Client: The target is RlpA, a probable endolytic peptidoglycan transglycosylase from Actinomadura craniellae: MVAKPRKPPSRYRVVRSGSCRASYYWEAQATASGERFDPNELTAAHRTLPLNSRVRVTNPGNGDSVVVRINDRGPFTGGRCLDLSRAAMSAIGGTSAGVIPVRYQLLGRT

The starting binder is an antibody Fv: VH: EVQLQESGAELVRPGTSVKMSCKAAGYSFSFSGIGWVKQRPGHGLEWIGDIFPIDGEANYNEKFKGKATLTADTSSSTAYMQLSSLTSEDSALYYCARSLRRSGSPFGYWGQGTLVTVSA VL: DIVMTQSPASLSASVGETVTITCRASENIDKFLTWYQQKQGKSPQLLVYNANLLAEGVPSRFSGSGSGTQFSLKINSLQPEDFGSYYCQHLGLNSWTFGTGTKLEIK

A model of the two together, with the target as the first chain:
């Protein structure tokens, strides 16, 4: 029996990591990158992470992760550092709670 | 449509407390931040703090810690601000405002303001 | 603490003129600058956020610009409804400082 070929895994290195609480949003509006916000895309807001960077966000409560693209700025209130799109928060099981602790990793290419 | 209805004007004595309300409609109250802003003639606008209703997390301007207490009741879609130990410097128009996004973002929607007058 | 200073404090202009209001931050605030309009006797209203993004429903005659410490709000071809007060605001971590305000008066 011959197993189907697999794509090589993408190579990433963790450039920076941290923890904070994440919330989410879904209302349409312009983002800091100038694009239209789409709650169904895997995106997030962060105060300082580079726009268009990729960030792995992990819910430590269930171990689920999602990779988001940073396309917006905020939140500007203590204890939270990420506002996820609705799709991103759903992918890590946080929509009911509304605000969850997360670990995050800024990804770069090796 | 987003609406924020604040409670009526208050005439109060120094040294007392006052609690004002901000009733929200037209959006998911639990999942959007509410901020409070003070306006005095000659002093412009001052941010007091904000609250995220679903978890009750409040953040304050350092100037207003101990003066203002922010709470929210998700069952009635109402945010509250209490001001304590009132002085004449607390006489002002107080706005509630909803963040454009969930929290910590620009204020996209404003109530009409609650006038507080502190008078001996 | 960040100080937000607006210039001018007051300004008289005629309908149809173009005016520019400035806001200076005491330290680098990147593009985290918001503009509000407050008409006499009314609540403030959001005009511009992230220095240059127009809020929904704001006419294109308004434009914001700047980054770092120097920001401007430009109003092309003033209309009667544009008179009132304008406030900038810095959005920082738990430090949401309003500017000193600019009153825009007719004539």
């Amino acid at each position: 029996m011959v197993a189907k070929p697999r794509k090589p895994p993408s190579r990433y290195r963790v450039v920076r990591s941290g923890s904070c609480r994440a919330s989410y949003y879904w209302e349409a509006q312009a983002t800091a990158s100038g694009e239209r916000f789409d709650p169904n895309e895997l995106t997030a807001a962060h105060r300082t992470l580079p726009l268009n960077s990729r960030v792995r966000v992990t819910n430590p409560g269930n171990g689920d992760s999602v990779v988001v693209r940073i396309n917006d700025r905020g939140p500007f209130t203590g204890g939270r550092c990420l506002d996820l799109s609705r799709a991103a928060m759903s992918a890590i099981g946080g929509t009911s709670a509304g605000v969850i602790p997360v670990r995050y990793q800024l990804l770069g290419r090796t | 449509e987003v609406q924020l209805q604040e409670s009526g004007a208050e005439l109060v004595r120094p040294g007392t407390s006052v609690k004002m309300s901000c009733k929200a409609a037209g959006y998911s109250f639990s999942f959007s931040g509410i901020g409070w802003v003070k306006q005095r003639p000659g002093h412009g606008l001052e941010w007091i703090g904000d609250i995220f209703p679903i978890d009750g997390e409040a953040n304050y301007n350092e100037k207003f810690k101990g003066k203002a207490t922010l709470t929210a009741d998700t069952s009635s879609s109402t945010a509250y601000m209490q001001l304590s130990s009132l002085t004449s410097e607390d006489s002002a128009l107080y706005y509630c405002a909803r963040s454009l996004r969930r929290s910590g973002s620009p204020f996209g929607y404003w109530g009409q303001g609650t006038l507080v007058t502190v008078s001996a | 603490d960040i100080v937000m200073t607006q210039s001018p404090a007051s300004l008289s202009a005629s309908v149809g003129e173009t005016v520019t209001i400035t806001c200076r931050a005491s330290e680098n605030i990147d593009k985290f600058l918001t503009w509000y309009q407050q008409k006499q006797g009314k609540s403030p209203q959001l005009l511009v956020y992230n220095a240059n993004l127009l809020a929904e429903g704001v006419p294109s005659r308004f434009s914001g610009s700047g980054s770092g410490t120097q920001f401007s709000l430009k109003i092309n071809s003033l209309q009667p409804e544009d008179f009132g007060s304008y406030y900038c605001q810095h959005l920082g971590l738990n430090s949401w400082t309003f500017g000193t305000g600019t009153k825009l008066e007719i004539k």

Where do they meet?

Consultant: The heavy chain, HC, covers the target's Arg21 to Glu27, Asp72, Arg80 and Val99. The light chain, LC, gathers around Phe76 and its neighbours. Numbering runs sequentially along each chain, and residues without HC or LC are the target's. Every structure and outcome here is a computational prediction, judged at the interface, rather than a measurement.

Client: Do methionine in place of HC Phe52 and leucine in place of LC Asn50 improve the fit?

Consultant: Yes, predicted binding improves, and both swaps carry forward. HC Met52 still rests against Arg80 and Val99, though it leaves Ser23. LC Asn50 only grazes Ala32, whereas leucine packs against Ala32 and Arg73. Added nonpolar contact may help, but neither swap is tested alone.

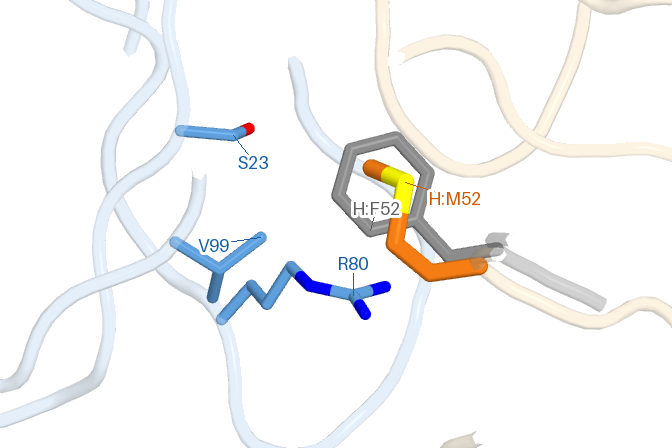
Methionine in place of HC Phe52 near Ser23, Arg80 and Val99, with the old side chain gray, the new orange and target residues blue. Each close-up shows one of several predicted models, with close polar atoms joined by dashes; some don't hold up in repeat predictions, and the text doesn't count them.

Client: Good or bad for binding: aspartate in place of LC Asn94, in CDR-L3?

Consultant: Neither, by prediction, so the best design so far stays. The similarly shaped aspartate keeps the hydrogen bonds to the Phe76 and Gly78 backbones. It adds contact with Thr77, while HC Glu57 loses its salt bridge to Arg80.

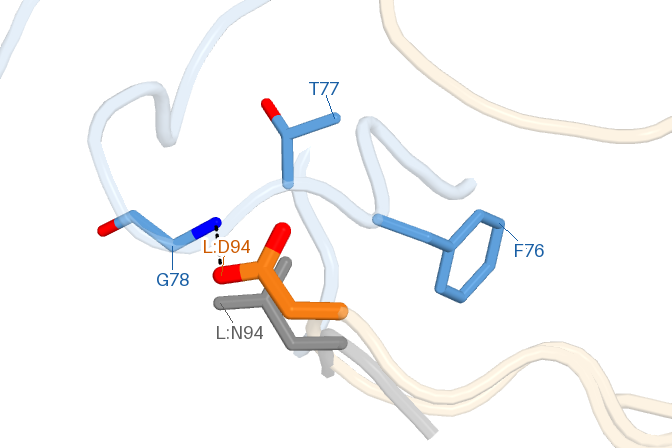
Aspartate in place of LC Asn94, beside Phe76, Thr77 and Gly78.

Client: Does a variant with arginine in place of HC Asp50, leucine in place of LC Phe32 and isoleucine in place of LC Leu91 outperform the best design so far?

Consultant: No, it is predicted to underperform badly. HC Arg50 brings positive charge close to Arg80, a likely repulsion. Both LC replacements still touch Phe76, but LC Leu32 gives up the aromatic ring's contact with Arg73.

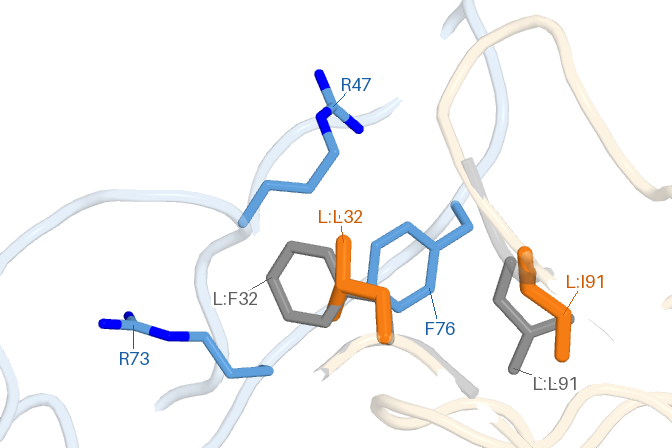
Leucine in place of LC Phe32 and isoleucine in place of LC Leu91, with Arg47, Arg73 and Phe76.

Client: Is complementarity better with isoleucine in place of LC Leu53 and threonine in place of LC Leu93?

Consultant: No, modelled binding worsens. LC Ile53 trades Ala30 and Thr31 for Ala32. The shorter LC Thr93 only brushes Thr77 and Gly78, where leucine fits snugly, and LC Asn94 loses its backbone bond to Phe76. A looser hold on that loop may contribute.

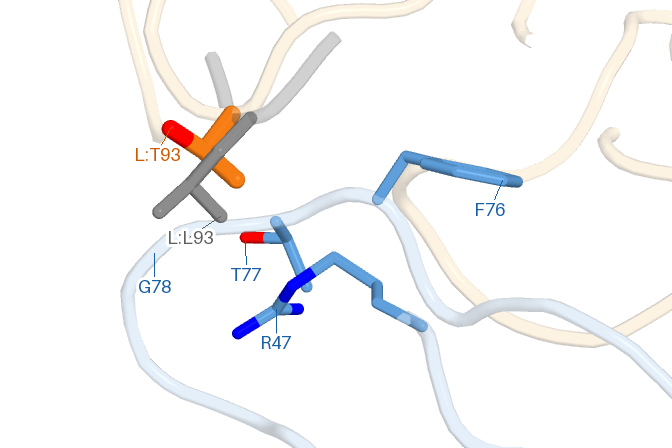
Threonine in place of LC Leu93, near Arg47, Phe76, Thr77 and Gly78.

Client: Are asparagine in place of LC Leu50 and threonine in place of LC Asn94 good or bad?

Consultant: Bad, the prediction says. Returning to LC Asn50 thins the packing on Ala32 and Arg73, and LC Thr94 lets go of the Phe76 and Gly78 backbones. Either loss could matter.

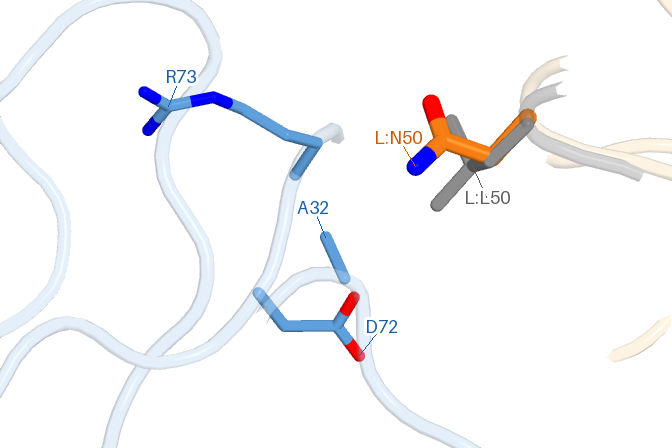
Asparagine in place of LC Leu50, near Ala32, Asp72 and Arg73.

Client: Does a trial with alanine in place of HC Ser28 and glutamine in place of LC Leu53 beat the best design so far?

Consultant: No, their computed performance is alike, and neither swap is kept. HC Ala28 leans on Trp26 as serine does, suggesting the hydroxyl is dispensable. LC Gln53 keeps Ala30 but loses Thr31. New contact between LC Lys31 and Ala32 may offset lost salt bridges to Arg80.

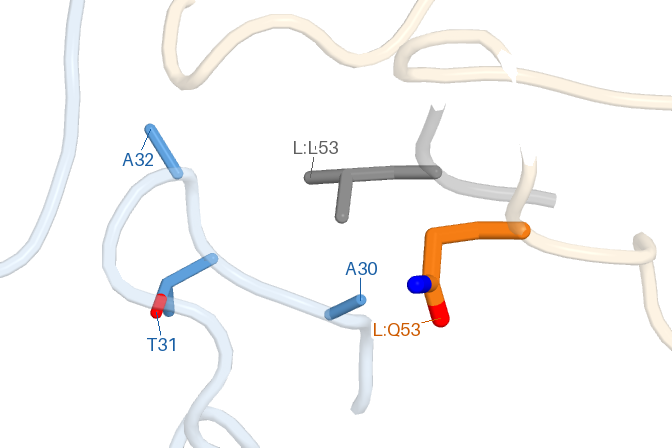
Glutamine in place of LC Leu53, beside Ala30, Thr31 and Ala32.

Client: Does lysine in place of HC Met52, in CDR-H2, improve complementarity?

Consultant: No, binding is expected to worsen. Lysine leaves Val99 and lies against Thr77 and Arg80, while LC Asn94 loses its bonds to the target's backbone. A spot between a valine and an arginine probably suits a nonpolar side chain better than another positive charge.

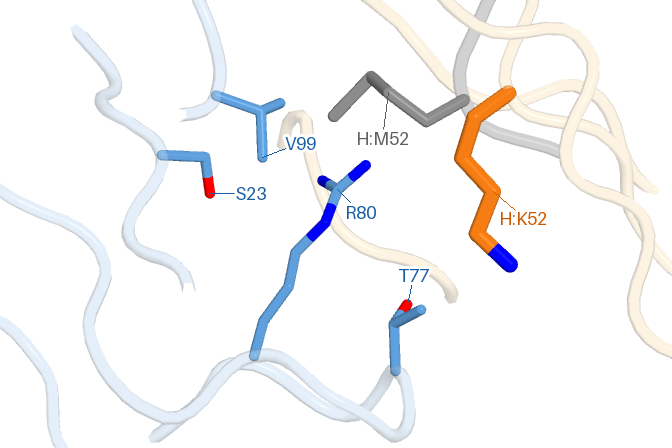
Lysine in place of HC Met52, with Ser23, Thr77, Arg80 and Val99.

Client: Good or bad: arginine in place of HC Gly104, asparagine in place of LC Leu91 and glutamine in place of LC Asn94?

Consultant: Very bad, as modelled. No reliable bound arrangement emerges, so the new contacts are unknown. All three original residues hold the loop from Phe76 to Gly78, through packing or backbone hydrogen bonds, and changing them together may be too disruptive.

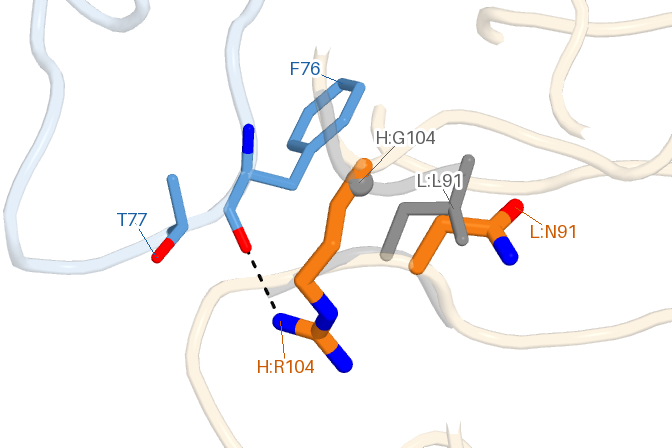
Arginine in place of HC Gly104 and asparagine in place of LC Leu91, with Phe76 and Thr77.

Client: With leucine in place of both HC Phe31 and HC Arg98, does the variant outperform the best design so far?

Consultant: No, its predicted binding falls far short. HC Leu31 still meets Trp26 and Gly98, but uncharged HC Leu98 cannot replace the salt bridge to Glu27. The binder shifts, and bridges to Arg80 and Asp72 also break. The lost charge pair is a plausible, unproven cause.

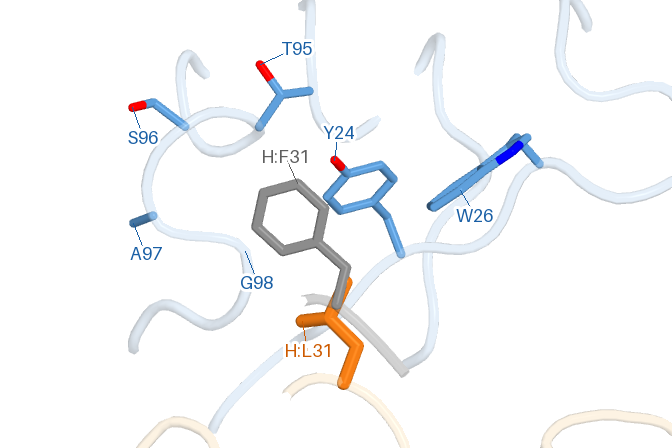
Leucine in place of HC Phe31, near Tyr24, Trp26 and Gly98.

Client: Does leucine in place of HC Gly104, in CDR-H3, make a better fit?

Consultant: No, computed binding worsens. The glycine's backbone hydrogen bond to Thr77 disappears, and leucine hardly reaches Phe76. This part of CDR-H3 probably needs glycine's small size or flexibility.

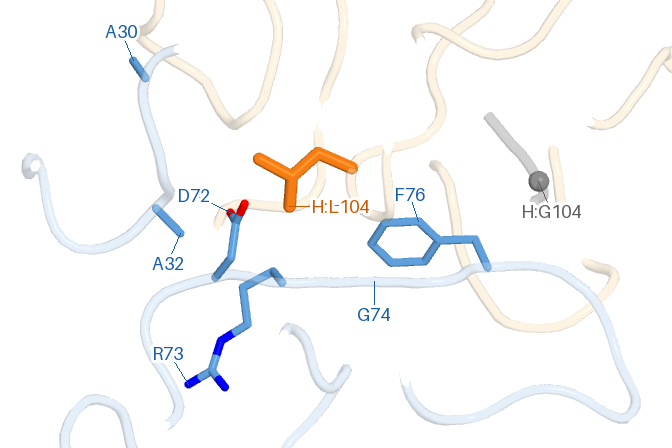
Leucine in place of HC Gly104 near Arg73 and Phe76, with the old binder laid onto the new pose.

Client: Is glycine in place of HC Arg101, also in CDR-H3, good or bad?

Consultant: Good, with a large predicted gain, and it joins the best design so far. HC Arg101 packs against Tyr25, pairs with Asp72 and hydrogen-bonds to Gln29 and the Arg73 backbone, while glycine makes little contact. But neighbouring HC Arg102 takes over those interactions. Perhaps the two arginines compete for one site, and removing one lets the loop settle.

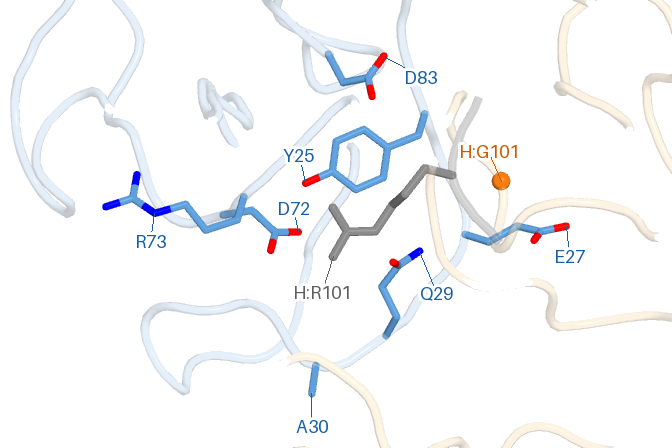
Glycine in place of HC Arg101, near Tyr25, Gln29, Asp72 and Arg73.

Client: Do lysine in place of HC Arg98, glycine in place of HC Arg102 and tyrosine in place of LC Asn94 outperform that design?

Consultant: No, the variant is predicted to do far worse, with no trustworthy placement on the target. The original residues engage Glu27, Asp72 and the Phe76 loop respectively, so three attachment points change at once, and none can be singled out.

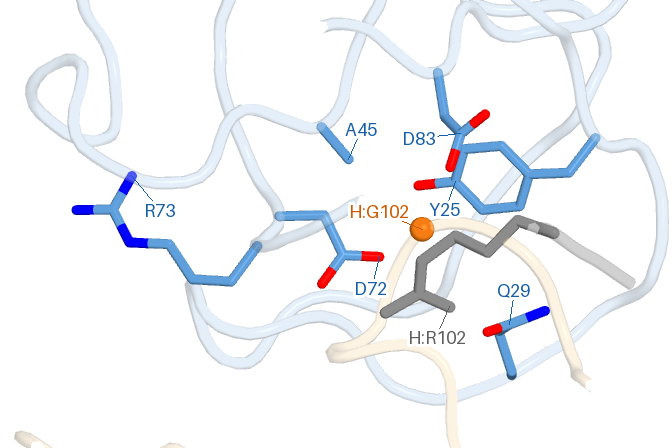
Glycine in place of HC Arg102 near Tyr25, Asp72 and Asp83, with the variant laid onto the earlier design's pose.

Client: Do tyrosine in place of HC Ile54 and glutamine in place of HC Asn59 improve complementarity?

Consultant: No, modelled binding worsens sharply. HC Tyr54, like isoleucine, only skims Ala97. The longer HC Gln59 bonds to the Phe76 backbone instead of Thr77 and leaves Gly78. HC Asp50 also loses Thr77, and HC Met52 loses Val99, suggesting the extra bulk unsettles CDR-H2.

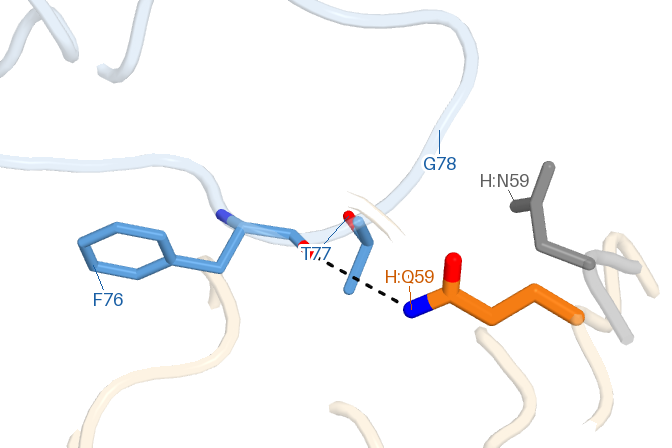
Glutamine in place of HC Asn59, beside Phe76, Thr77 and Gly78.

Client: Good or bad for binding: phenylalanine in place of LC Gly92, in CDR-L3?

Consultant: Bad, by a wide computed margin. Glycine lightly touches Phe76, and the ring finds only faint contact with Arg47. Farther away, HC Glu57 loses its bridge to Arg21. The local contacts don't explain such a drop, though CDR-L3 may need glycine for its shape.

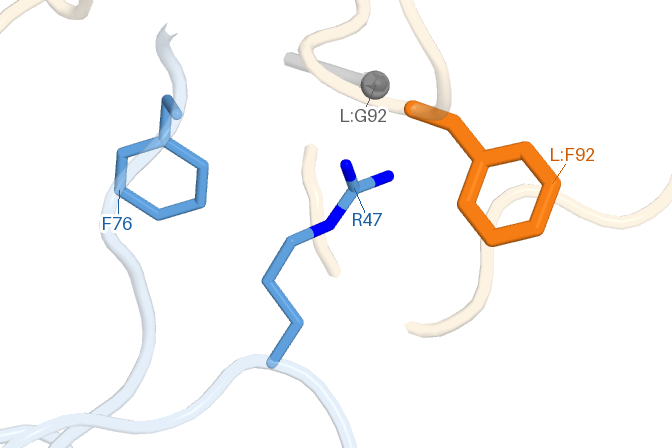
Phenylalanine in place of LC Gly92, with Arg47 and Phe76.

Client: Does a trial with glycine in place of HC Arg102, arginine in place of LC Tyr49 and tyrosine in place of LC Asn94 outperform the best design so far?

Consultant: Yes, it is predicted to outperform, and all three swaps are kept. HC Gly102 gives up the Asp72 salt bridge but bonds to Asp83 through its backbone. LC Arg49, a framework residue, now pairs with Asp72 and keeps tyrosine's bond to the Ala30 backbone. LC Tyr94 only packs on Gly78, while HC Gly104 gains a backbone bond to Phe76. The earlier trial sharing two of these swaps has HC Lys98 and LC Tyr49, so keeping HC Arg98, giving Asp72 a new partner, or both may make the difference.

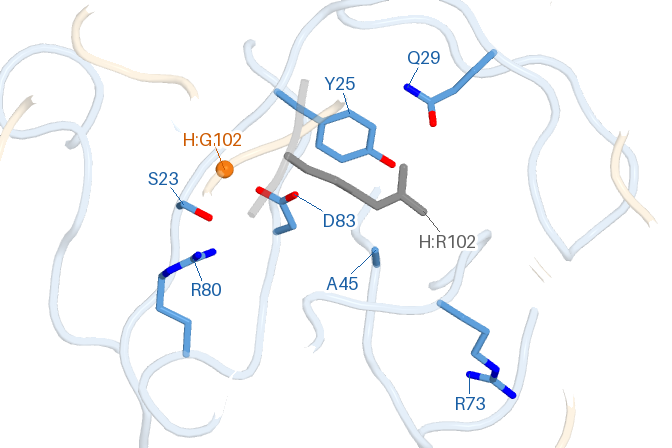
Glycine in place of HC Arg102, near Tyr25, Gln29, Arg73 and Asp83.

Client: Which design is best overall?

Consultant: That one, with HC Met52, Gly101 and Gly102 and LC Arg49, Leu50 and Tyr94. Its interface is confidently modelled, and its predicted binding far exceeds the starting design's: VH: EVQLQESGAELVRPGTSVKMSCKAAGYSFSFSGIGWVKQRPGHGLEWIGDIMPIDGEANYNEKFKGKATLTADTSSSTAYMQLSSLTSEDSALYYCARSLGGSGSPFGYWGQGTLVTVSA VL: DIVMTQSPASLSASVGETVTITCRASENIDKFLTWYQQKQGKSPQLLVRLANLLAEGVPSRFSGSGSGTQFSLKINSLQPEDFGSYYCQHLGLYSWTFGTGTKLEIK

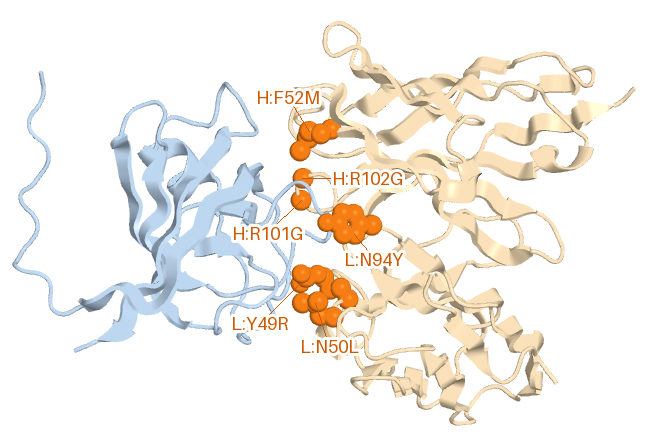
The final complex, with the target pale blue, the binder pale orange and side chains that differ from the start as orange spheres.

Client: What does this target want from a binder?

Consultant: The predictions favor nonpolar side chains around Phe76, from LC Phe32, Leu50 and Leu91, with LC Leu93 along Thr77 and Gly78, and backbone-directed hydrogen bonds from HC Gly104 and LC Trp96. HC Phe31 covers Trp26, and HC Met52 covers Val99.

They also favor matched charges: HC Arg98 for Glu27, HC Asp55 for Arg21, and a single arginine for Asp72, which either chain can supply. Glycine suits HC 101, HC 104 and LC 92. Avoid positive charge near Arg80, and be wary of enlarging HC 54 and 59 together or stripping Glu27 or Asp72 of a partner, though much of that evidence comes from combined swaps.